Engineer: The target is a bacterial DUF7660 domain-containing protein, possibly just one domain of it. The site is a mostly helical surface with an adjoining loop, and the binder is a 125-residue nanobody.

Target sequence: MNSNIHQIEVNTREDFAKFLEMLKNNLEHHPQDWENTTLPDFLDALSRYTEDVQQYYVNTNQHIDADIPNWSVFADIFKGAMLYE

Starting nanobody: EVQLLESGGGLVQPGGSLRLSCAASGFTFGDNTMSWVRQAPGKGPEWVSGIRDEDDTGYYARSVKGRFTISRDNSKNTLYLQMNSLRAEDTAVYYCARPEIGPIIYPGRHYFDYRGQGTLVTVSS

Computed backbone of the complex, before any changes:
Amino acid sequence: MNSNIHQIEVNTREDFAKFLEMLKNNLEHHPQDWENTTLPDFLDALSRYTEDVQQYYVNTNQHIDADIPNWSVFADIFKGAMLYE
Amino acid sequence: EVQLLESGGGLVQPGGSLRLSCAASGFTFGDNTMSWVRQAPGKGPEWVSGIRDEDDTGYYARSVKGRFTISRDNSKNTLYLQMNSLRAEDTAVYYCARPEIGPIIYPGRHYFDYRGQGTLVTVSS
């Protein structure tokens, strides 16, 4: 089955659990798409991107306040941490 | 010939206030999302605040939320940043910026189209 972490809608706790499994499978099968491939690097990127995800929503003209927590924002932070330097 | 000219910086004591302005020309100002970006000595650029092109809703980095207010006057092609309760860590050169148009899927690359010299804000006792 083709896993596409960029197309999944993440609105519930169940969606987020499925998203995390898809994210793990993506790292295993497509490590070349990741900048942050070790646990320490990924956790560091998560921390920094949590601060910066509001900028992403503004730059893409999305009407999202990142200080209002929800499963979709959490998933976006994880996706950003794949690449965030 | 896009031009962005920042002004309003200066030396201020902790707890003080400043209002920055950015005069914009060479593009349709009201059709663009606009941001303030700052660069402290020896550090990389840090996004501070942004304002949407549709409803002028302002958004803020966590470090400034509640203290800074972004606004604009489209009739004057001017972006503003009201900075209150200033702290030493707010010391930086402040630039106004447009987001660069391109495939911004997720950060690894945040590009801003900024052309001004910036305005220096120094917060010191």

How do they meet?

Analyst: The structures and binding outcomes here are computational estimates, and none has been measured. Numbering runs sequentially along each chain, without an antibody scheme. The binder's T33, W47 and Y59 gather around target V58, while CDR2 meets the target loop at N61 and H63. Framework R62 forms a salt bridge with target E51, as does framework K65 with target D65 and D67. CDR3 lies over target Y49, Q55, Y56 and N59.

Engineer: What's the verdict on I51L with Y59R?

Analyst: Unfavourable, with weaker predicted binding than the parent, meaning the best design so far. In the parent's CDR2, I51 only grazes target V58, whereas Y59 rests against target Q54, V58, I64 and D65 and hydrogen-bonds to H63. The mutant has no reliable pose. Losing the aromatic ring is a plausible cause, but this pair cannot separate the two mutations.

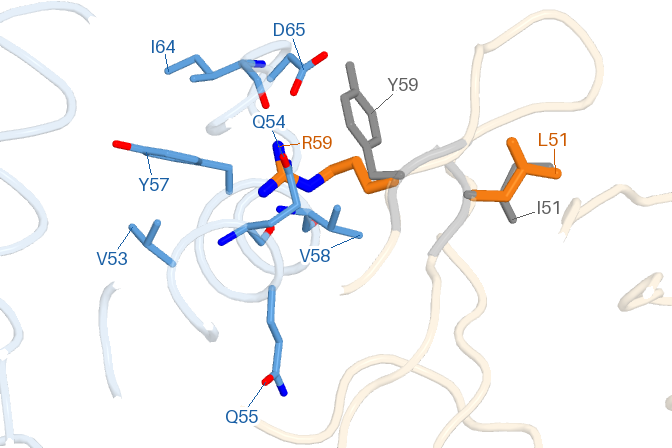
Y59R and I51L, laid onto the parent's pose near target Q54, V58, I64 and D65, with old side chains gray, new ones orange and target residues blue. Only one of the repeated predictions is pictured each time, with dashes for its possible hydrogen bonds; a bond that most other predictions lack is treated as absent in the text.

Engineer: Is S35D predicted to be an improvement on the parent?

Analyst: No, a step backward. S35, in CDR1, lies just within reach of target V58 and N59. The mutant cannot be placed with confidence, so I can only infer that a carboxylate is costly to strip of water beside a hydrophobic valine.

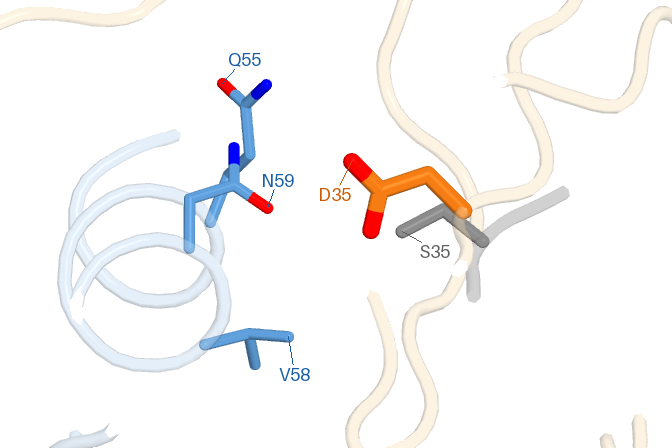
S35D beside target Q55, V58 and N59.

Engineer: Does Y59S reduce the binder's affinity for the target?

Analyst: Yes, predicted affinity seems to decrease. This time the tyrosine changes alone, and no dependable pose emerges. Serine keeps a hydroxyl but is presumably too short to cover the target surface from Q54 and V58 across to I64 and D65.

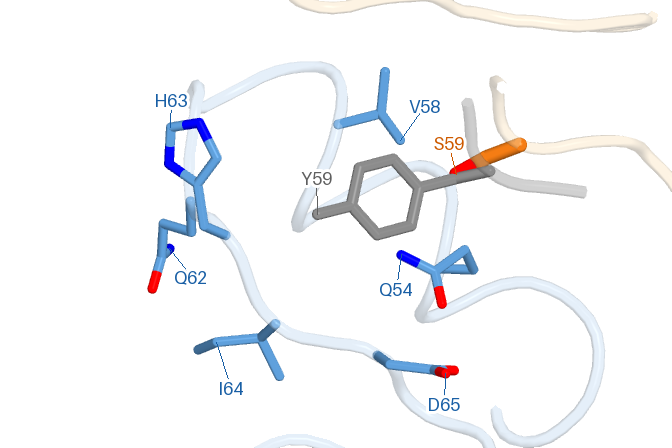
Y59S with target Q54, V58, H63, I64 and D65.

Engineer: Is the binder improved by I105M?

Analyst: It appears not; predicted binding hardly changes. In CDR3, I105 brushes target Y56, while methionine settles against target N59 and T60. The flexible chain finds new neighbours without an evident benefit, so isoleucine stays.

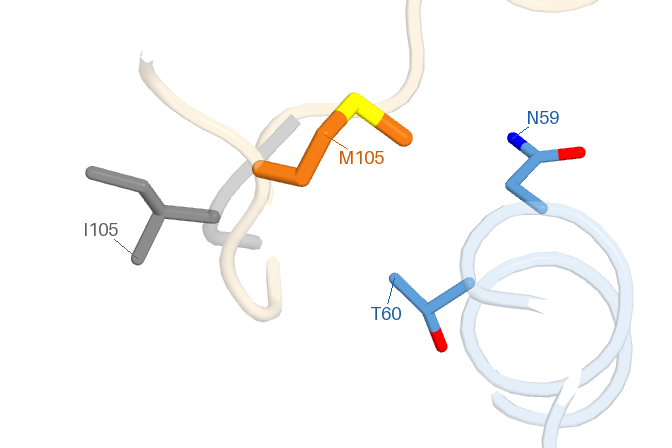
I105M next to target N59 and T60.

Engineer: What's the verdict on G108I?

Analyst: Neutral, with modelled binding about the same. This CDR3 glycine skims target L83 and Y84, and isoleucine merely skims target Q55 instead. A hydrophobic side chain generally pays off when buried, and this one seems to find no pocket.

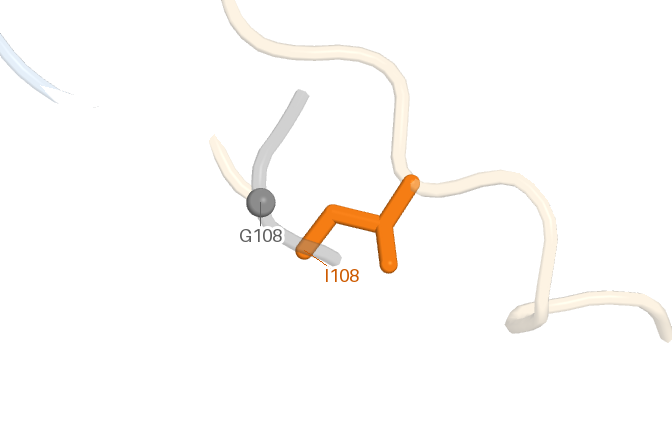
G108I, with the parent laid onto the mutant's pose and no target residue near enough to draw.

Engineer: Is D53R with P107K expected to improve on the parent?

Analyst: No, they are roughly equal. Binder D53 hydrogen-bonds to target N61; arginine leans against that residue instead, and binder E54 supplies a hydrogen bond to it. In CDR3, P107 lies against target Y49 and Y84, whereas lysine scarcely reaches target L83. Binder I105 also gains contact with target Y56. Gains and losses may cancel, and neither mutation is kept from this mutant.

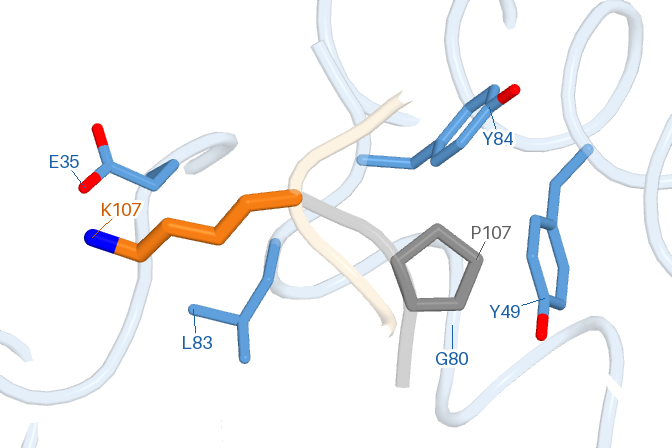
P107K among target E35, Y49, G80, L83 and Y84.

Engineer: Does Y59M reduce affinity?

Analyst: Yes, computed affinity falls, and the mutant has no trustworthy pose. Methionine is sizeable and hydrophobic, but lacks the flat ring that covers target V58 and I64, as well as tyrosine's hydroxyl. With arginine and serine also faring worse, this suggests that the position needs more than length or greasiness.

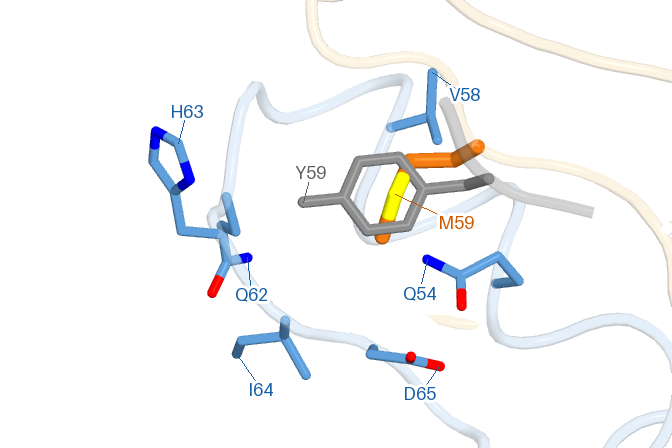
Y59M facing target Q54, V58, H63, I64 and D65.

Engineer: Is the binder improved by G50I?

Analyst: It appears not; predicted binding worsens. G50, in CDR2, makes only glancing contact with target V58, and the mutant's placement is uncertain. A branched side chain may crowd the space where binder W47 and Y59 receive that valine. The starting design remains the parent.

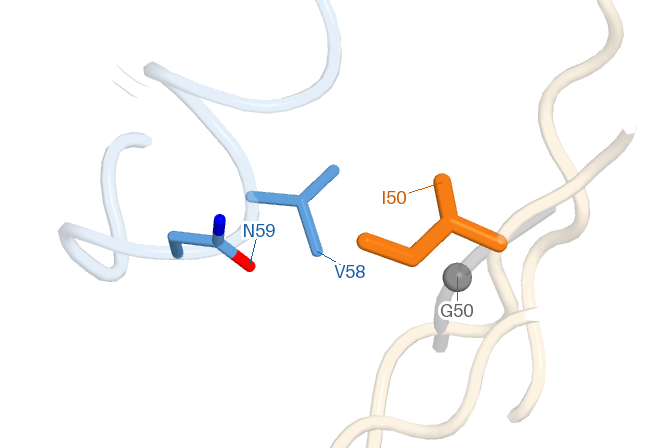
G50I near target V58 and N59.

Engineer: What's the verdict on T33V with D53R?

Analyst: Favourable: predicted binding improves, and this mutant becomes the parent. In CDR1, T33 contacts target V58, while valine contacts both V58 and N61. Replacing a hydroxyl with a methyl plausibly suits that nonpolar neighbour, V58. Where binder D53 simply hydrogen-bonds to target N61, arginine lies against it and makes a backbone hydrogen bond, and binder E54 adds another bond to it. Neither mutation appears alone, so the credit belongs to the pair.

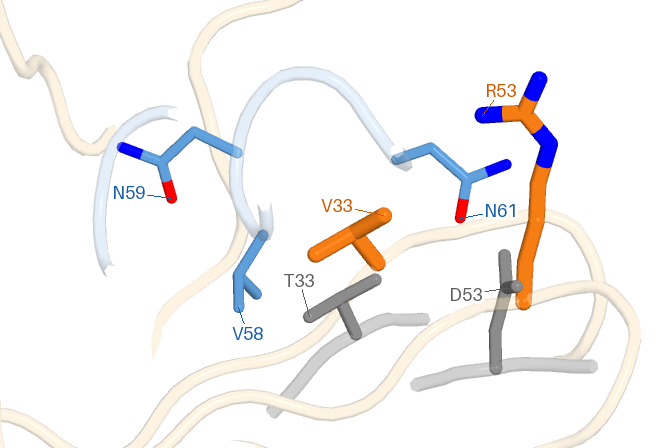
T33V and D53R around target V58, N59 and N61.

Engineer: Is S35T predicted to improve on this new parent?

Analyst: No, it comes out about level and is not kept. Binder S35 lightly touches target V58 and N59, and threonine just reaches N59. Compared with the earlier aspartate, a small uncharged group seems acceptable here, though it adds little.

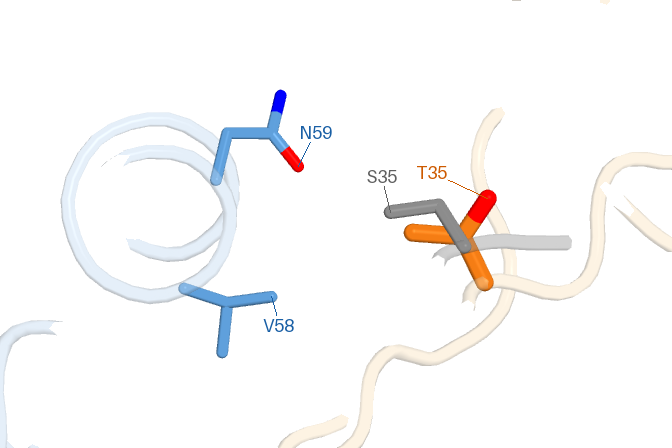
S35T alongside target V58 and N59.

Engineer: Does R52L reduce affinity?

Analyst: No, predicted affinity seems to increase, and L52 is carried forward. In the parent's CDR2, R52 hydrogen-bonds to the backbone of target N61 and lies along Q62 and H63. Leucine nestles against target V58, N61 and H63, probably extending the nonpolar enclosure around V58. Target H63 loses its hydrogen bond to binder Y59 but gains one from binder D55, and binder R109 gains a salt bridge with target E35. Those shifts may contribute too.

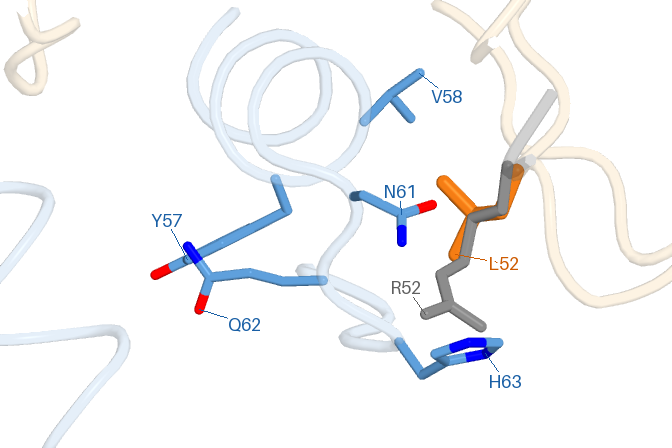
R52L with target V58, N61, Q62 and H63.

Engineer: Is the binder improved by G50K with R53Y?

Analyst: It appears not; modelled binding is far worse, with no credible pose. Lysine puts a long, charged chain where binder G50 sits close to target V58, and tyrosine replaces the arginine lying against target N61. Crowding at binder position 50 would agree with G50I, but either mutation could be at fault.

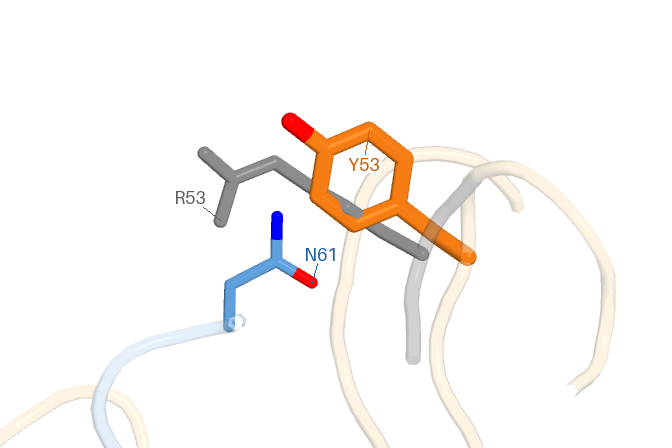
R53Y beside target N61, with the mutant laid onto the parent's pose.

Engineer: What's the verdict on I105L?

Analyst: Neutral. Predicted binding is essentially unchanged, so the parent stands. Its I105 now contacts target Y56 and T60, and leucine keeps only T60. Binder Y106 picks up target K79, while binder R109 loses its salt bridge to target E35. As with methionine, a similarly sized hydrophobic residue seems to serve.

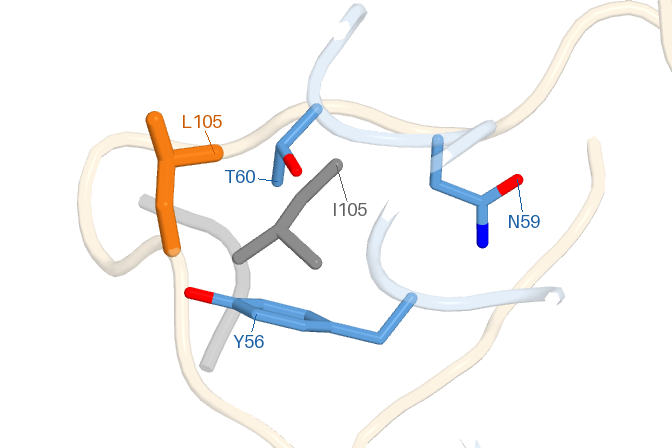
I105L near target Y56, N59 and T60.

Engineer: Is Y106W expected to be an improvement on the parent?

Analyst: No, it is roughly equal, and tyrosine stays. This CDR3 ring moves from target H6 to target L83 when it becomes tryptophan. Binder Y59 gains contact with target H63, and the bridge from binder R109 to target E35 disappears again. The larger ring apparently exchanges one modest contact for another.

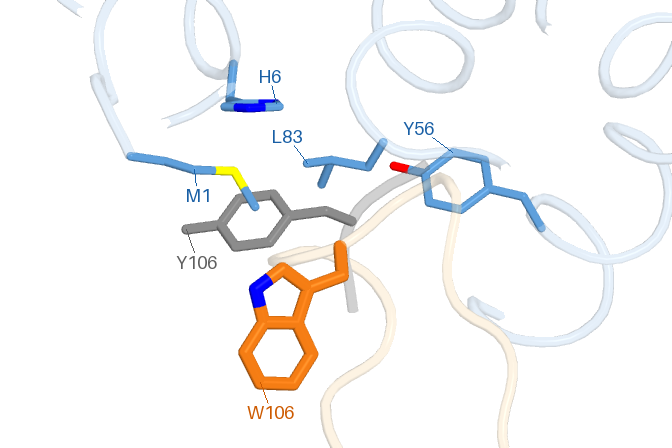
Y106W with target M1, H6, Y56 and L83.

Engineer: Does P107L reduce affinity?

Analyst: No, computed affinity seems steady, and the parent is retained. Its P107 sits against target Y49, Y56 and K79, whereas leucine only grazes target Y84. Binder H110 also loses its packing against target Q55 and Y56, and binder R109 its bridge to target E35. The contacts don't explain why these losses cost so little.

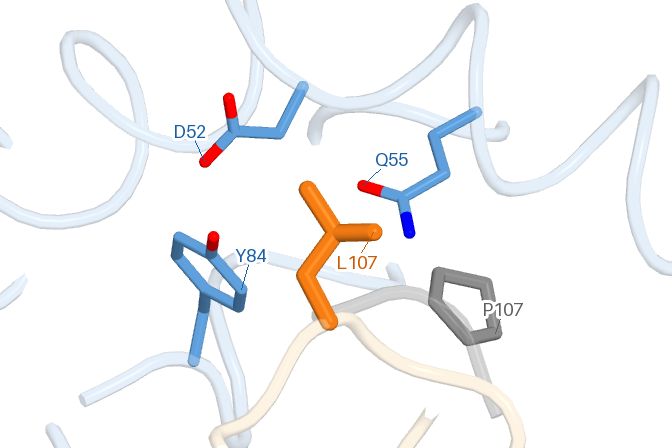
P107L near target D52, Q55 and Y84, with the parent laid onto the mutant's pose.

Engineer: Is the binder improved by F112Y?

Analyst: It appears so; predicted binding strengthens, and the mutation is kept. F112, in CDR3, rests on target Q55. Tyrosine hydrogen-bonds to both Q55 and N59 of the target and lies against N59, which binder I105 now contacts too. The added hydroxyl can donate and accept hydrogen bonds, which probably suits these two amide side chains.

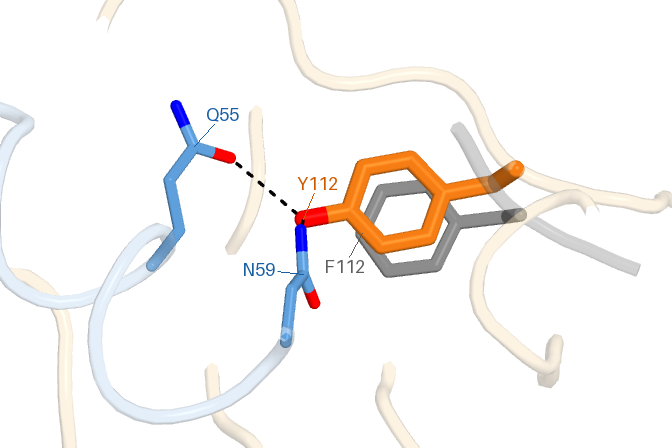
F112Y beside target Q55 and N59.

Engineer: Which design comes out best overall?

Analyst: The one carrying T33V, R52L, D53R and F112Y. It is predicted to bind far better than the starting nanobody, although confidence in its modelled interface is only moderate.

Final sequence: EVQLLESGGGLVQPGGSLRLSCAASGFTFGDNVMSWVRQAPGKGPEWVSGILREDDTGYYARSVKGRFTISRDNSKNTLYLQMNSLRAEDTAVYYCARPEIGPIIYPGRHYYDYRGQGTLVTVSS

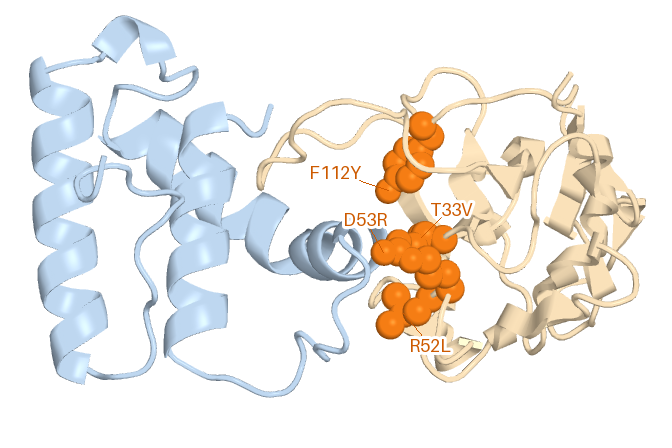
The whole final complex, with the target pale blue, the binder pale orange and side chains that differ from the start as orange spheres.

Engineer: So what does this target want from a binder?

Analyst: The predictions favour a snug, largely nonpolar enclosure for target V58, built from binder V33, W47, L52 and Y59. The ring of Y59 seems more important than its hydrogen bond to target H63, which an improved design gives up. Around that core they favour polar partners: binder R53 at target N61, binder D55 at target H63, and a tyrosine at binder position 112 for target Q55 and N59. Framework R62 and K65 pair with the target's acidic residues, although no mutant tests them or W47.

Binder positions 105 to 108 tolerate the substitutions tried, with no predicted gain. The things to avoid lie near target V58: replacing binder Y59, adding bulk at binder G50, or putting a negative charge at binder position 35, where small, neutral serine and threonine both fit.